# A minibinder against SecB, swap by swap

The target was the protein-export protein SecB from Rhodospirillales.

Target sequence: MSDTPGNGADHTPSSAGAPQGTQQAALAIHGQYVKDLSFESPNAPGILADLQNQQPDINVNVDVQAAKLEGPQAANYYEVILDMRAELKLGEKVGFIVELKYAGVFAINVPEEHLGGMLLVECPRILFPFARNILADATRDGGFVPLMLQPIDFAAMYQANMAQQVKNLDQDVAAMVDAENNKKA

Starting binder sequence: SRRLTLYVYSDDDYLDVYVEDENGRRAYVYGDITELWRQLSRRKKRRARRLFRRLARLVRRESESPIMRSIFDNPEIMLRIVRALLRGVLAGN

Folding the sequences together gives this model.
Amino acid sequence: MSDTPGNGADHTPSSAGAPQGTQQAALAIHGQYVKDLSFESPNAPGILADLQNQQPDINVNVDVQAAKLEGPQAANYYEVILDMRAELKLGEKVGFIVELKYAGVFAINVPEEHLGGMLLVECPRILFPFARNILADATRDGGFVPLMLQPIDFAAMYQANMAQQVKNLDQDVAAMVDAENNKKA
Amino acid sequence: SRRLTLYVYSDDDYLDVYVEDENGRRAYVYGDITELWRQLSRRKKRRARRLFRRLARLVRRESESPIMRSIFDNPEIMLRIVRALLRGVLAGN
């Protein structure tokens, strides 16, 4: 049975980022871990009964933090932290508060103009399914119906943050001009 | 190390502005900035030059900022900043 289907040939064509030179991946994962996890349910057990016939309000906050790691062996290594807080309330009564900082270490080899998108969009996308499951498990173990987060559009978050940073620059420039217009020459 | 430098050239009639990174890559400010510059009195031109020096310090301090670095692919950012500076000086007393 001659079963050499030309398999190798199809993997050598010059796709972008083809391979004879540098062997560096644009993105590599070197570790994932919980940095901080807390769960509070101050009104259990009574709140659990109340939830059987009342609809709670749920508030979720998500933030992404990135920092370059120091040291000569850490060139182009970054820690990315997905920082999440969820609170379930019935009126003024707290059902639960859960807070999670879920992190990964990433090696990133892209041009500088693409670094923000890698750190603040692609890395959080990789971390999110794990963080989502940790939150679901924590709330289930707290006696609640598990909190199942909807997908998060990290690209939209990144675009909104960039727009806000441009507004902040505009404000800084306006403040500089105002200060200078009020000075004596 | 990573460094952004704002360069400003001016005379009575012309204003040229660009940012250069540590590798010599340049982002030029294109647009109506010379037209705004010509509207400034000599006194306001001196004020604008002082403001450009302050902006240069800001650019240097923000050399690693993602938004500041994005000027190389988004030239409208620095144009917007320079126009706001010049319009603010023009509108002042």
């Amino acid at each position: 049975m001659s079963d050499t289907p030309g398999n190798g040939a199809d993997h050598t064509p010059s796709s972008a980022g083809a391979p004879q030179g540098t062997q560096q991946a644009a993105l590599a994962i070197h570790g994932q871990y919980v940095k901080d996890l807390s769960f509070e349910s101050p009104n259990a057990p009574g709140i659990l009964a109340d939830l059987q016939n009342q609809q709670p309000d749920i508030n979720v906050n998500v933030d992404v933090q990135a920092a370059k790691l120091e040291g000569p062996q850490a060139a182009n290594y970054y820690e990315v932290i997905l920082d999440m807080r969820a609170e379930l309330k019935l009126g003024e009564k707290v059902g639960f508060i859960v807070e999670l900082k879920y992190a990964g270490v990433f090696a990133i080899n892209v041009p500088e103009e693409h670094l923000g998108g890698m750190l603040l969009v692609e890395c959080p996308r990789i971390l999110f399914p794990f963080a989502r499951n940790i939150l679901a498990d924590a709330t289930r173990d707290g006696g609640f119906v598990p909190l199942m987060l909807q997908p998060i559009d990290f690209a939209a978050m990144y675009q909104a943050n960039m727009a806000q940073q441009v507004k902040n620059l505009d404000q800084d420039v306006a403040a500089m001009v105002d200060a200078e217009n009020n000075k004596k020459a | 190390s990573r460094r952004l430098t704002l360069y400003v050239y001016s005379d009575d009639d012309y204003l040229d502005v660009y940012v250069e990174d540590e590798n010599g890559r340049r982002a030029y400010v294109y647009g109506d900035i010379t037209e705004l510059w010509r509207q400034l009195s000599r006194r306001k031109k001196r004020r604008a030059r002082r403001l450009f020096r302050r902006l240069a310090r800001l650019v240097r301090r923000e050399s690693e900022s993602p938004i500041m670095r994005s000027i190389f692919d988004n030239p409208e950012i620095m144009l917007r900043i320079v126009r706001a500076l010049l319009r603010g000086v023009l509108a002042g007393n």

All structures and binding outcomes described here were predicted by computer, and none was measured.

## L51M and R54I

The first candidate carried two swaps in binder helix 2. L51 had rested against target M176, V177 and E180, while R54 had touched M176 and formed a salt bridge with E180, close to the like-charged target K183.

Predicted affinity was lower, so the starting design remained the incumbent. The candidate could not be placed reliably on the target. Isoleucine cannot form a salt bridge, and methionine may have fitted poorly, but the two effects were not separated.

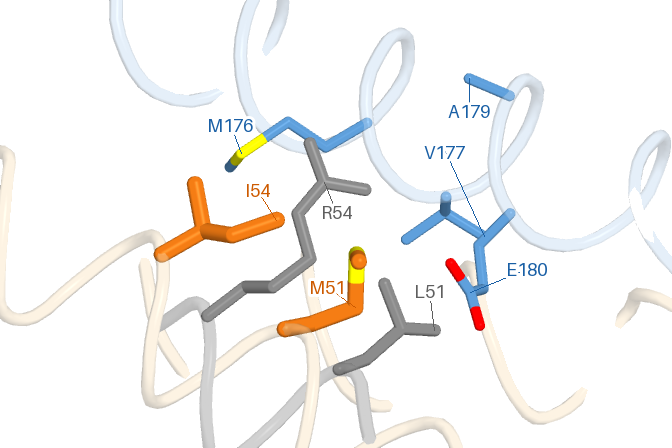
L51M and R54I, with old side chains in gray, new ones in orange, and target M176, V177, A179 and E180 in blue. The close-ups each come from a single predicted structure, whose polar contacts are dashed; the text counts only contacts that most of the models share.

## L51K

This swap put lysine in place of the binder leucine lying against target M176, V177 and E180.

It was predicted to diminish binding and was dropped. No dependable model of the complex emerged. Lysine could in principle pair with E180, but pressing a charge against the nonpolar M176 and V177 probably cost more than such a pairing could repay.

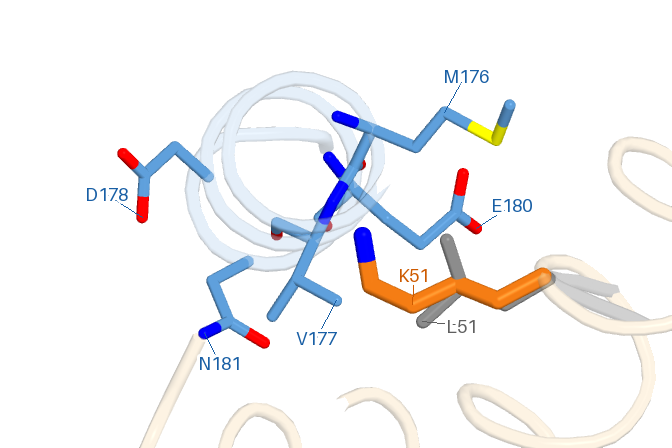
L51K, laid onto the earlier pose beside target M176, V177, E180 and N181.

## L55R

Binder L55, a turn further along helix 2, had only grazed target M176. It became arginine.

The result was a predicted loss, and the incumbent stayed. The binding geometry was uncertain, and so faint an original contact explains little. The leucine may have mattered more for packing within the binder itself.

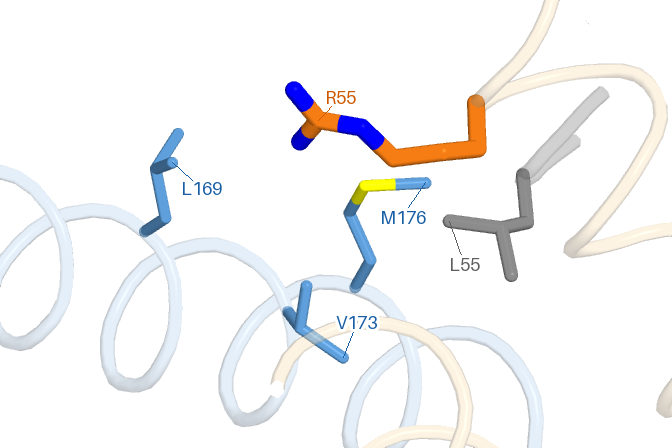
L55R near target L169, V173 and M176.

## L51V and L85I

Two binder leucines gave way to side chains that branch next to the backbone. L51 had contacted target M176, V177 and E180, whereas L85, in helix 4, had scarcely reached target V173 and V177.

The pair was predicted to boost binding, and this candidate became the incumbent. V51 kept the same partners, I85 settled against V173 and V177, and binder R54 added packing against E180. The new shapes plausibly fitted this target helix more closely, although neither swap could be credited alone.

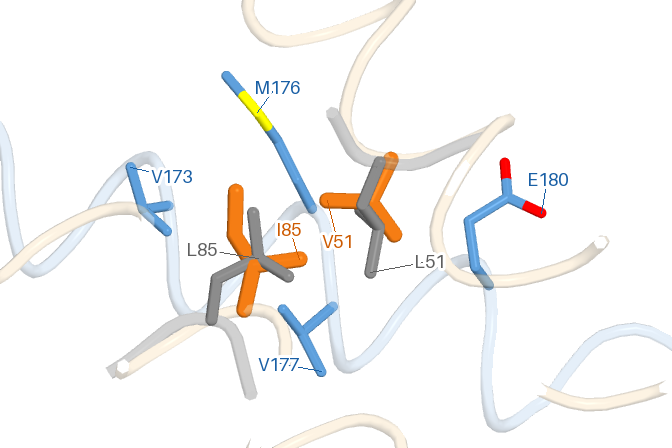
L51V and L85I with target V173, M176, V177 and E180.

## R47Y and L55P

Both swaps fell in binder helix 2. R47 had lain against target E180 and N181, hydrogen-bonding to the latter, and L55 had brushed target V173 and M176.

Predicted affinity decreased sharply, and neither swap was kept. There was no trustworthy bound structure to inspect. Proline lacks the backbone hydrogen that a helix needs for its hydrogen bonds, so it may have distorted helix 2. Removing a positive charge beside E180 could also have contributed.

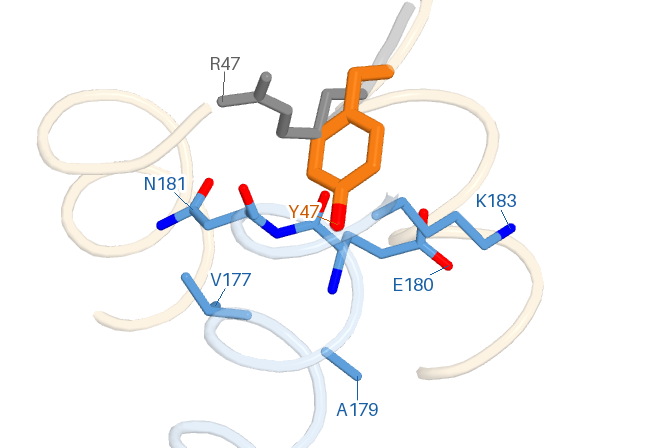
R47Y, overlaid on the earlier pose near target E180, N181 and K183.

## V51K

Lysine now replaced the incumbent's V51, which sat against target M176, V177 and E180.

The candidate was predicted to bind far more weakly, so valine stayed. Its position on the target was unresolved. As with L51K, the likely difficulty was stripping water from a long, charged side chain to fit it into a largely nonpolar contact.

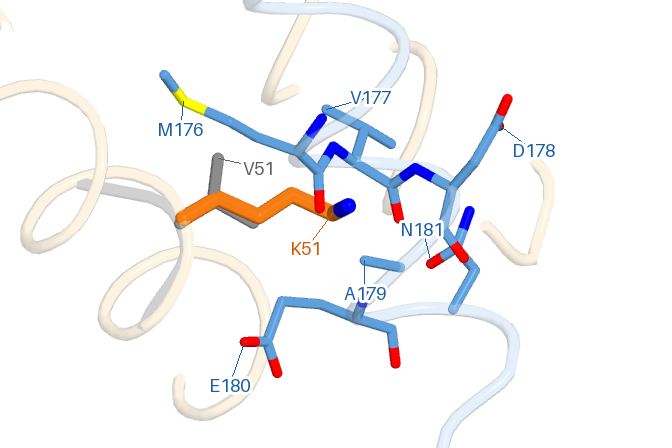
V51K, superimposed on the earlier pose with target M176, V177, D178 and E180.

## R47K and I81M

These swaps preserved chemical class at two binder positions. R47 in helix 2 had contacted target E180 and N181, and I81 in helix 4 had leaned on target L169 and V173.

Predicted affinity was essentially unchanged, and the incumbent was retained. K47 still touched E180 but lost N181 and its hydrogen bond, while M81 kept both partners. Elsewhere, binder I67 picked up target L169, and binder R54 lost its packing and salt bridge with E180. Either these changes offset one another or the lost contacts were worth little.

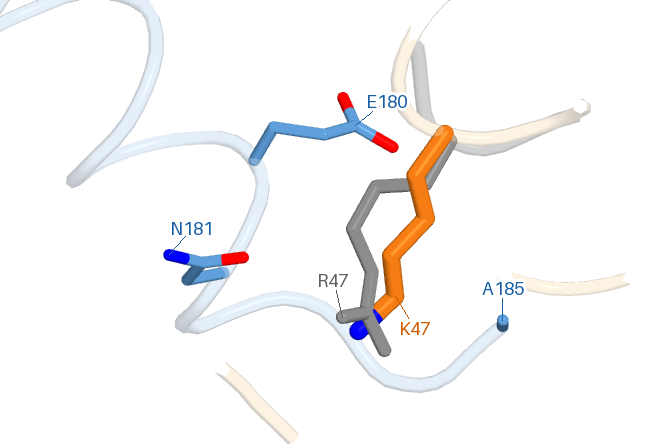
R47K beside target E180, N181 and A185.

## V51K and L58Y

In binder helix 2, V51 had met target M176, V177 and E180, and L58 had also touched M176. They became lysine and tyrosine, respectively.

A large predicted loss followed, and the candidate was set aside without a credible docked structure. V51K had been similarly damaging by itself and was probably enough to explain the result. Tyrosine did not rescue it, but its own effect remained unknown.

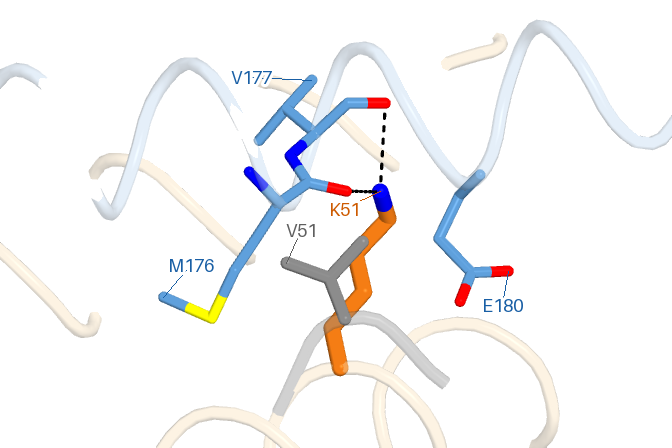
V51K facing target M176, V177 and E180.

## I85R

Arginine replaced binder I85, the helix 4 residue nestled against target V173 and V177.

Predicted affinity was much lower, and isoleucine was kept. The new contacts could not be established. Two valines offer nothing to balance a charge or accept arginine's side-chain hydrogen bonds, so the swap likely spoiled a hydrophobic contact.

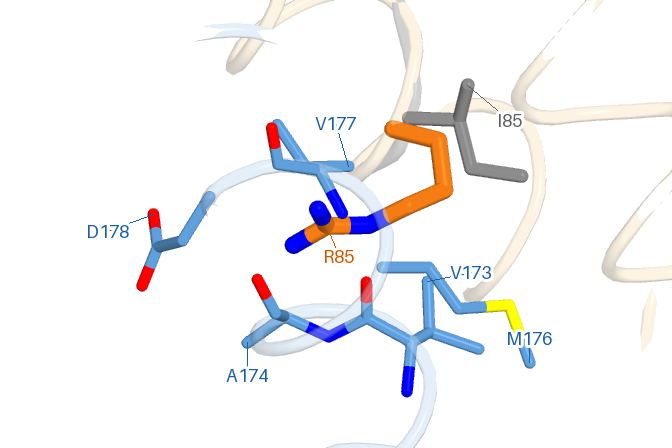
I85R, laid onto the earlier pose near target V173, A174, V177 and D178.

## R2E and V51A

Binder R2, in the N-terminal loop, had formed a salt bridge with target E112, and V51 had packed against target M176, V177 and E180. This candidate reversed the first residue's charge and trimmed the second to a methyl group.

The swaps were predicted to diminish binding greatly and were discarded. No binding arrangement could be assigned with confidence. Glutamate may have been repelled by E112, and alanine may have left a gap in the packing. Either or both could have been responsible.

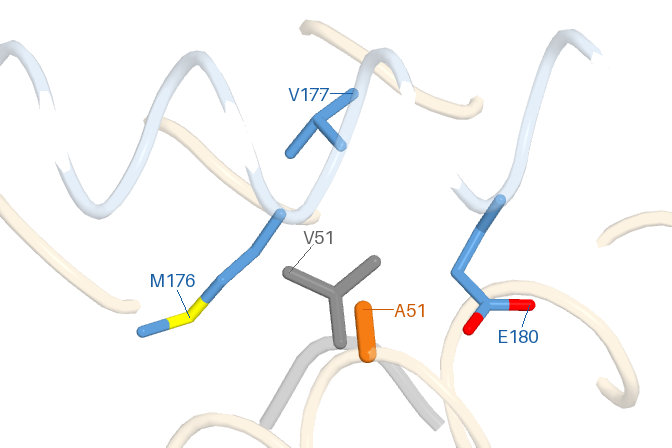
V51A with target M176, V177 and E180.

## V51M

Here the only change was methionine for binder V51, the neighbor of target M176, V177 and E180.

Predicted affinity decreased steeply, leaving the incumbent in place. The modelled complex was too uncertain to yield contacts. Because methionine is also nonpolar, hydrophobicity alone appeared insufficient here. Its longer, more flexible chain probably suited the space less well than compact valine.

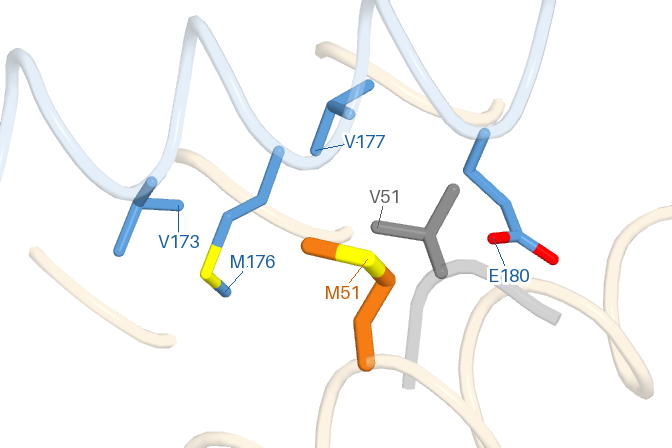
V51M alongside target V173, M176, V177 and E180.

## V51F and I81M

Phenylalanine replaced binder V51 opposite target M176, V177 and E180, and methionine replaced binder I81 opposite target L169 and V173.

This candidate was predicted to bind much more weakly and was not carried forward. It had no well-defined placement on the target. Since I81M had been tolerated alongside R47K, suspicion fell mainly on the aromatic ring, which may have been too bulky for position 51.

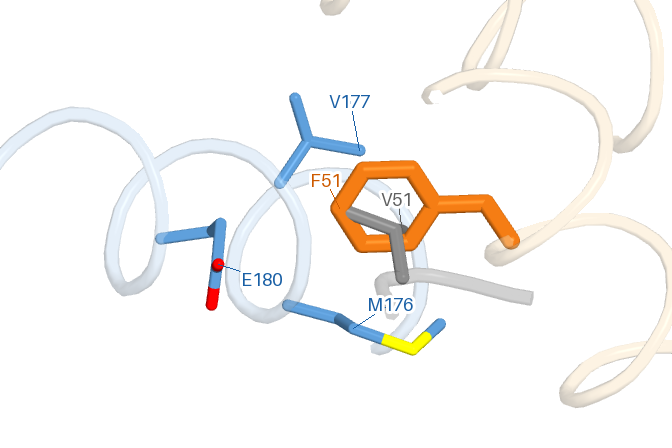
V51F next to target M176, V177 and E180.

## I67L

In binder helix 3, I67 had contacted target M162, Q165 and V166. Leucine kept its size but moved the branch one carbon outward.

The swap brought a predicted gain and entered the incumbent. L67 retained M162 and Q165, left V166, and reached target L120, Y158 and N161, while binder M68 lost its contact with target L169. Leucine's shape apparently gave access to a broader, partly hydrophobic surface, outweighing what was given up.

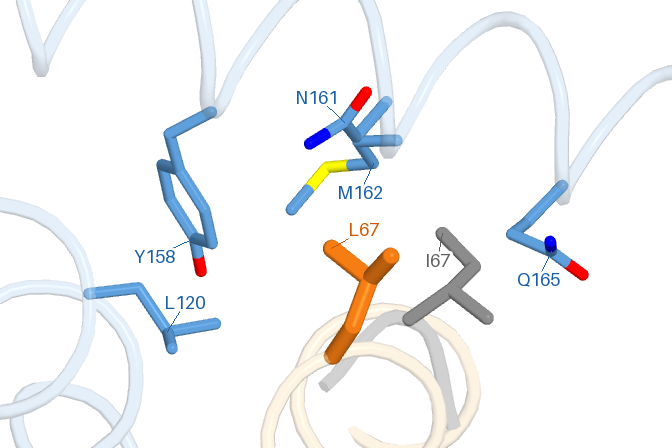
I67L, with the old binder laid onto the new pose, among target L120, Y158, N161, M162 and Q165.

## S70T and D73I

Two polar residues of binder helix 3 changed together. S70 had hydrogen-bonded to target Y158, and D73 had made only glancing contact with target E113.

Predicted affinity increased, and both swaps were carried forward. T70 lay against target M162 instead of bonding to Y158, and I73 packed against target E112 and E113. Removing aspartate probably eased repulsion from these glutamates, whose nonpolar stems can support an isoleucine. Threonine's extra methyl group may also have helped, and the share due to each swap was unknown.

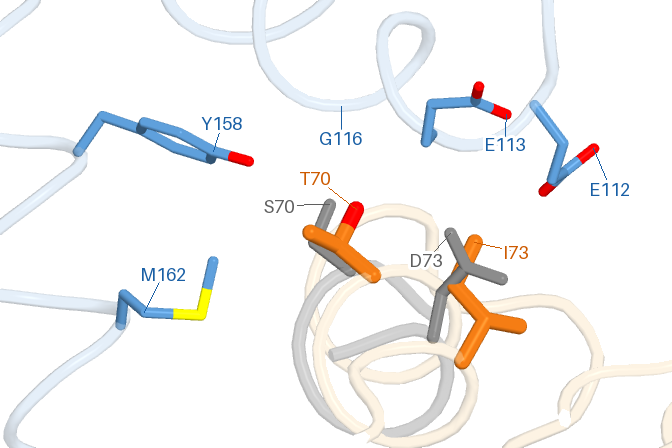
S70T and D73I with target E112, E113, G116, Y158 and M162.

## F52L and T70Q

Binder F52, in helix 2, had made no consistent contact with the target, while T70 in helix 3 had touched target M162. They became leucine and glutamine.

Predicted binding stayed about level, so the incumbent held. L52 also lacked a stable target partner. Q70 traded M162 for contact with target G116 and a hydrogen bond to the backbone of target E112. Meanwhile, target E180 lost its packing with binder R47 and its salt bridge with binder R54, which was also no longer near target K183. The gains and losses may have cancelled.

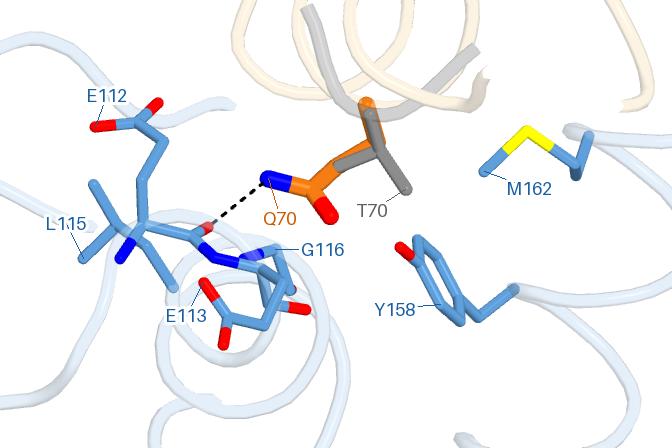
T70Q near target E112, G116, Y158 and M162.

## A27Y

Binder A27, in strand 3, had no persistent target contact. The swap replaced its methyl group with tyrosine's large aromatic side chain.

The candidate was predicted to bind more tightly and became the incumbent. Y27 only skimmed target E112 and E113, so direct contacts did not readily explain the gain. The ring might have steadied the binder's own structure beside the interface.

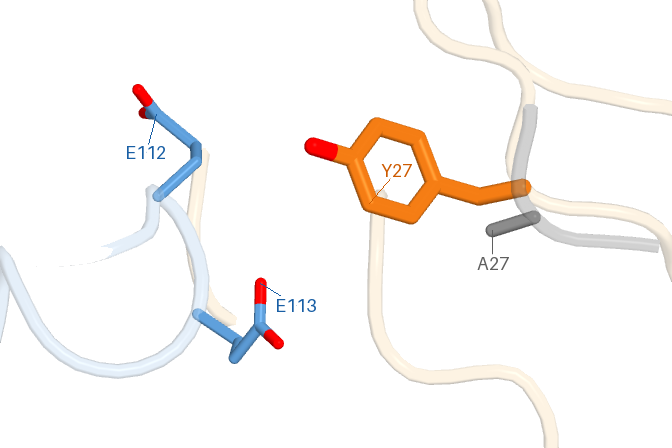
A27Y beside target E112 and E113.

## I85V

Binder I85 in helix 4 had rested on target V173 and V177. Valine preserved its branching with one carbon fewer.

Predicted affinity was about the same, and I85 was retained. V85 made only light contact with the two valines, and binder I81 no longer packed against V173. The site seemed to tolerate looser packing from a nonpolar residue far better than it had tolerated arginine.

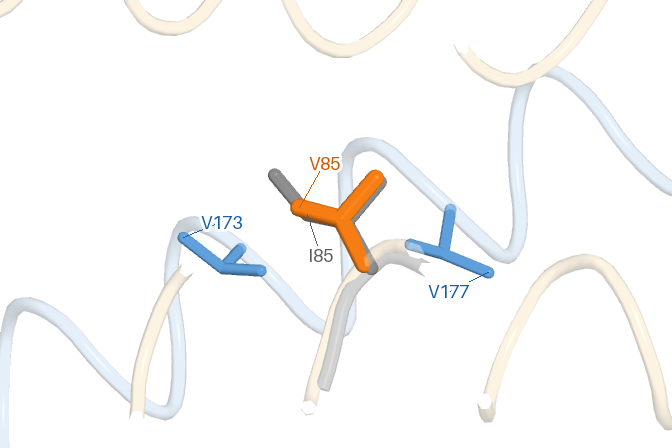
I85V opposite target V173 and V177.

## The final design

The best design overall combined A27Y, L51V, I67L, S70T, D73I and L85I. Its predicted affinity was far higher than that of the starting binder, and its interface was modelled with confidence.

Final binder sequence: SRRLTLYVYSDDDYLDVYVEDENGRRYYVYGDITELWRQLSRRKKRRARRVFRRLARLVRRESESPLMRTIFINPEIMLRIVRAILRGVLAGN

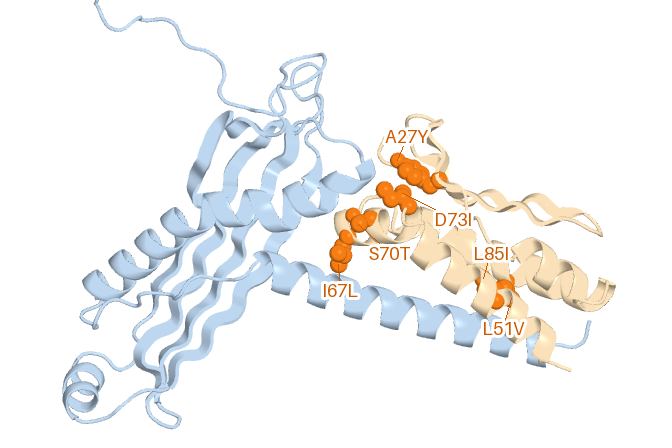
The whole final complex, with the target in pale blue, the binder in pale orange and the side chains that differ from the start as orange spheres.

## What this target wants from a binder

The predictions favored well-fitted nonpolar side chains along the target's helical stretch of L169, V173, M176 and V177, supplied by binder V51, L58, F72, I81 and I85. Position 51 appeared especially sensitive to shape, with compact valine in all the best candidates. Position 85 accepted isoleucine or valine, and position 81 tolerated methionine in one pairing.

Binder helix 3 covered a second surface, around target L120, Y158, M162 and Q165. Leucine was favored over isoleucine at 67, and threonine at 70 was favored jointly with isoleucine at 73, beside target E112 and E113. Tyrosine was preferred to alanine at binder position 27, for unclear reasons.

Around these patches, the modelled binder met acidic target residues with arginines: R2 and R69 paired with E112, R25 with E113, R80 with D170, and R50 and R54 with E180. Their individual worth was not isolated, and the R54 bridge disappeared in two candidates with little predicted change.

The predictions argued most directly against lysine or methionine at binder position 51 and arginine at 55 or 85. On the weaker evidence of paired swaps, they also discouraged alanine or phenylalanine at 51, proline within helix 2, and acidic side chains facing target E112 and E113.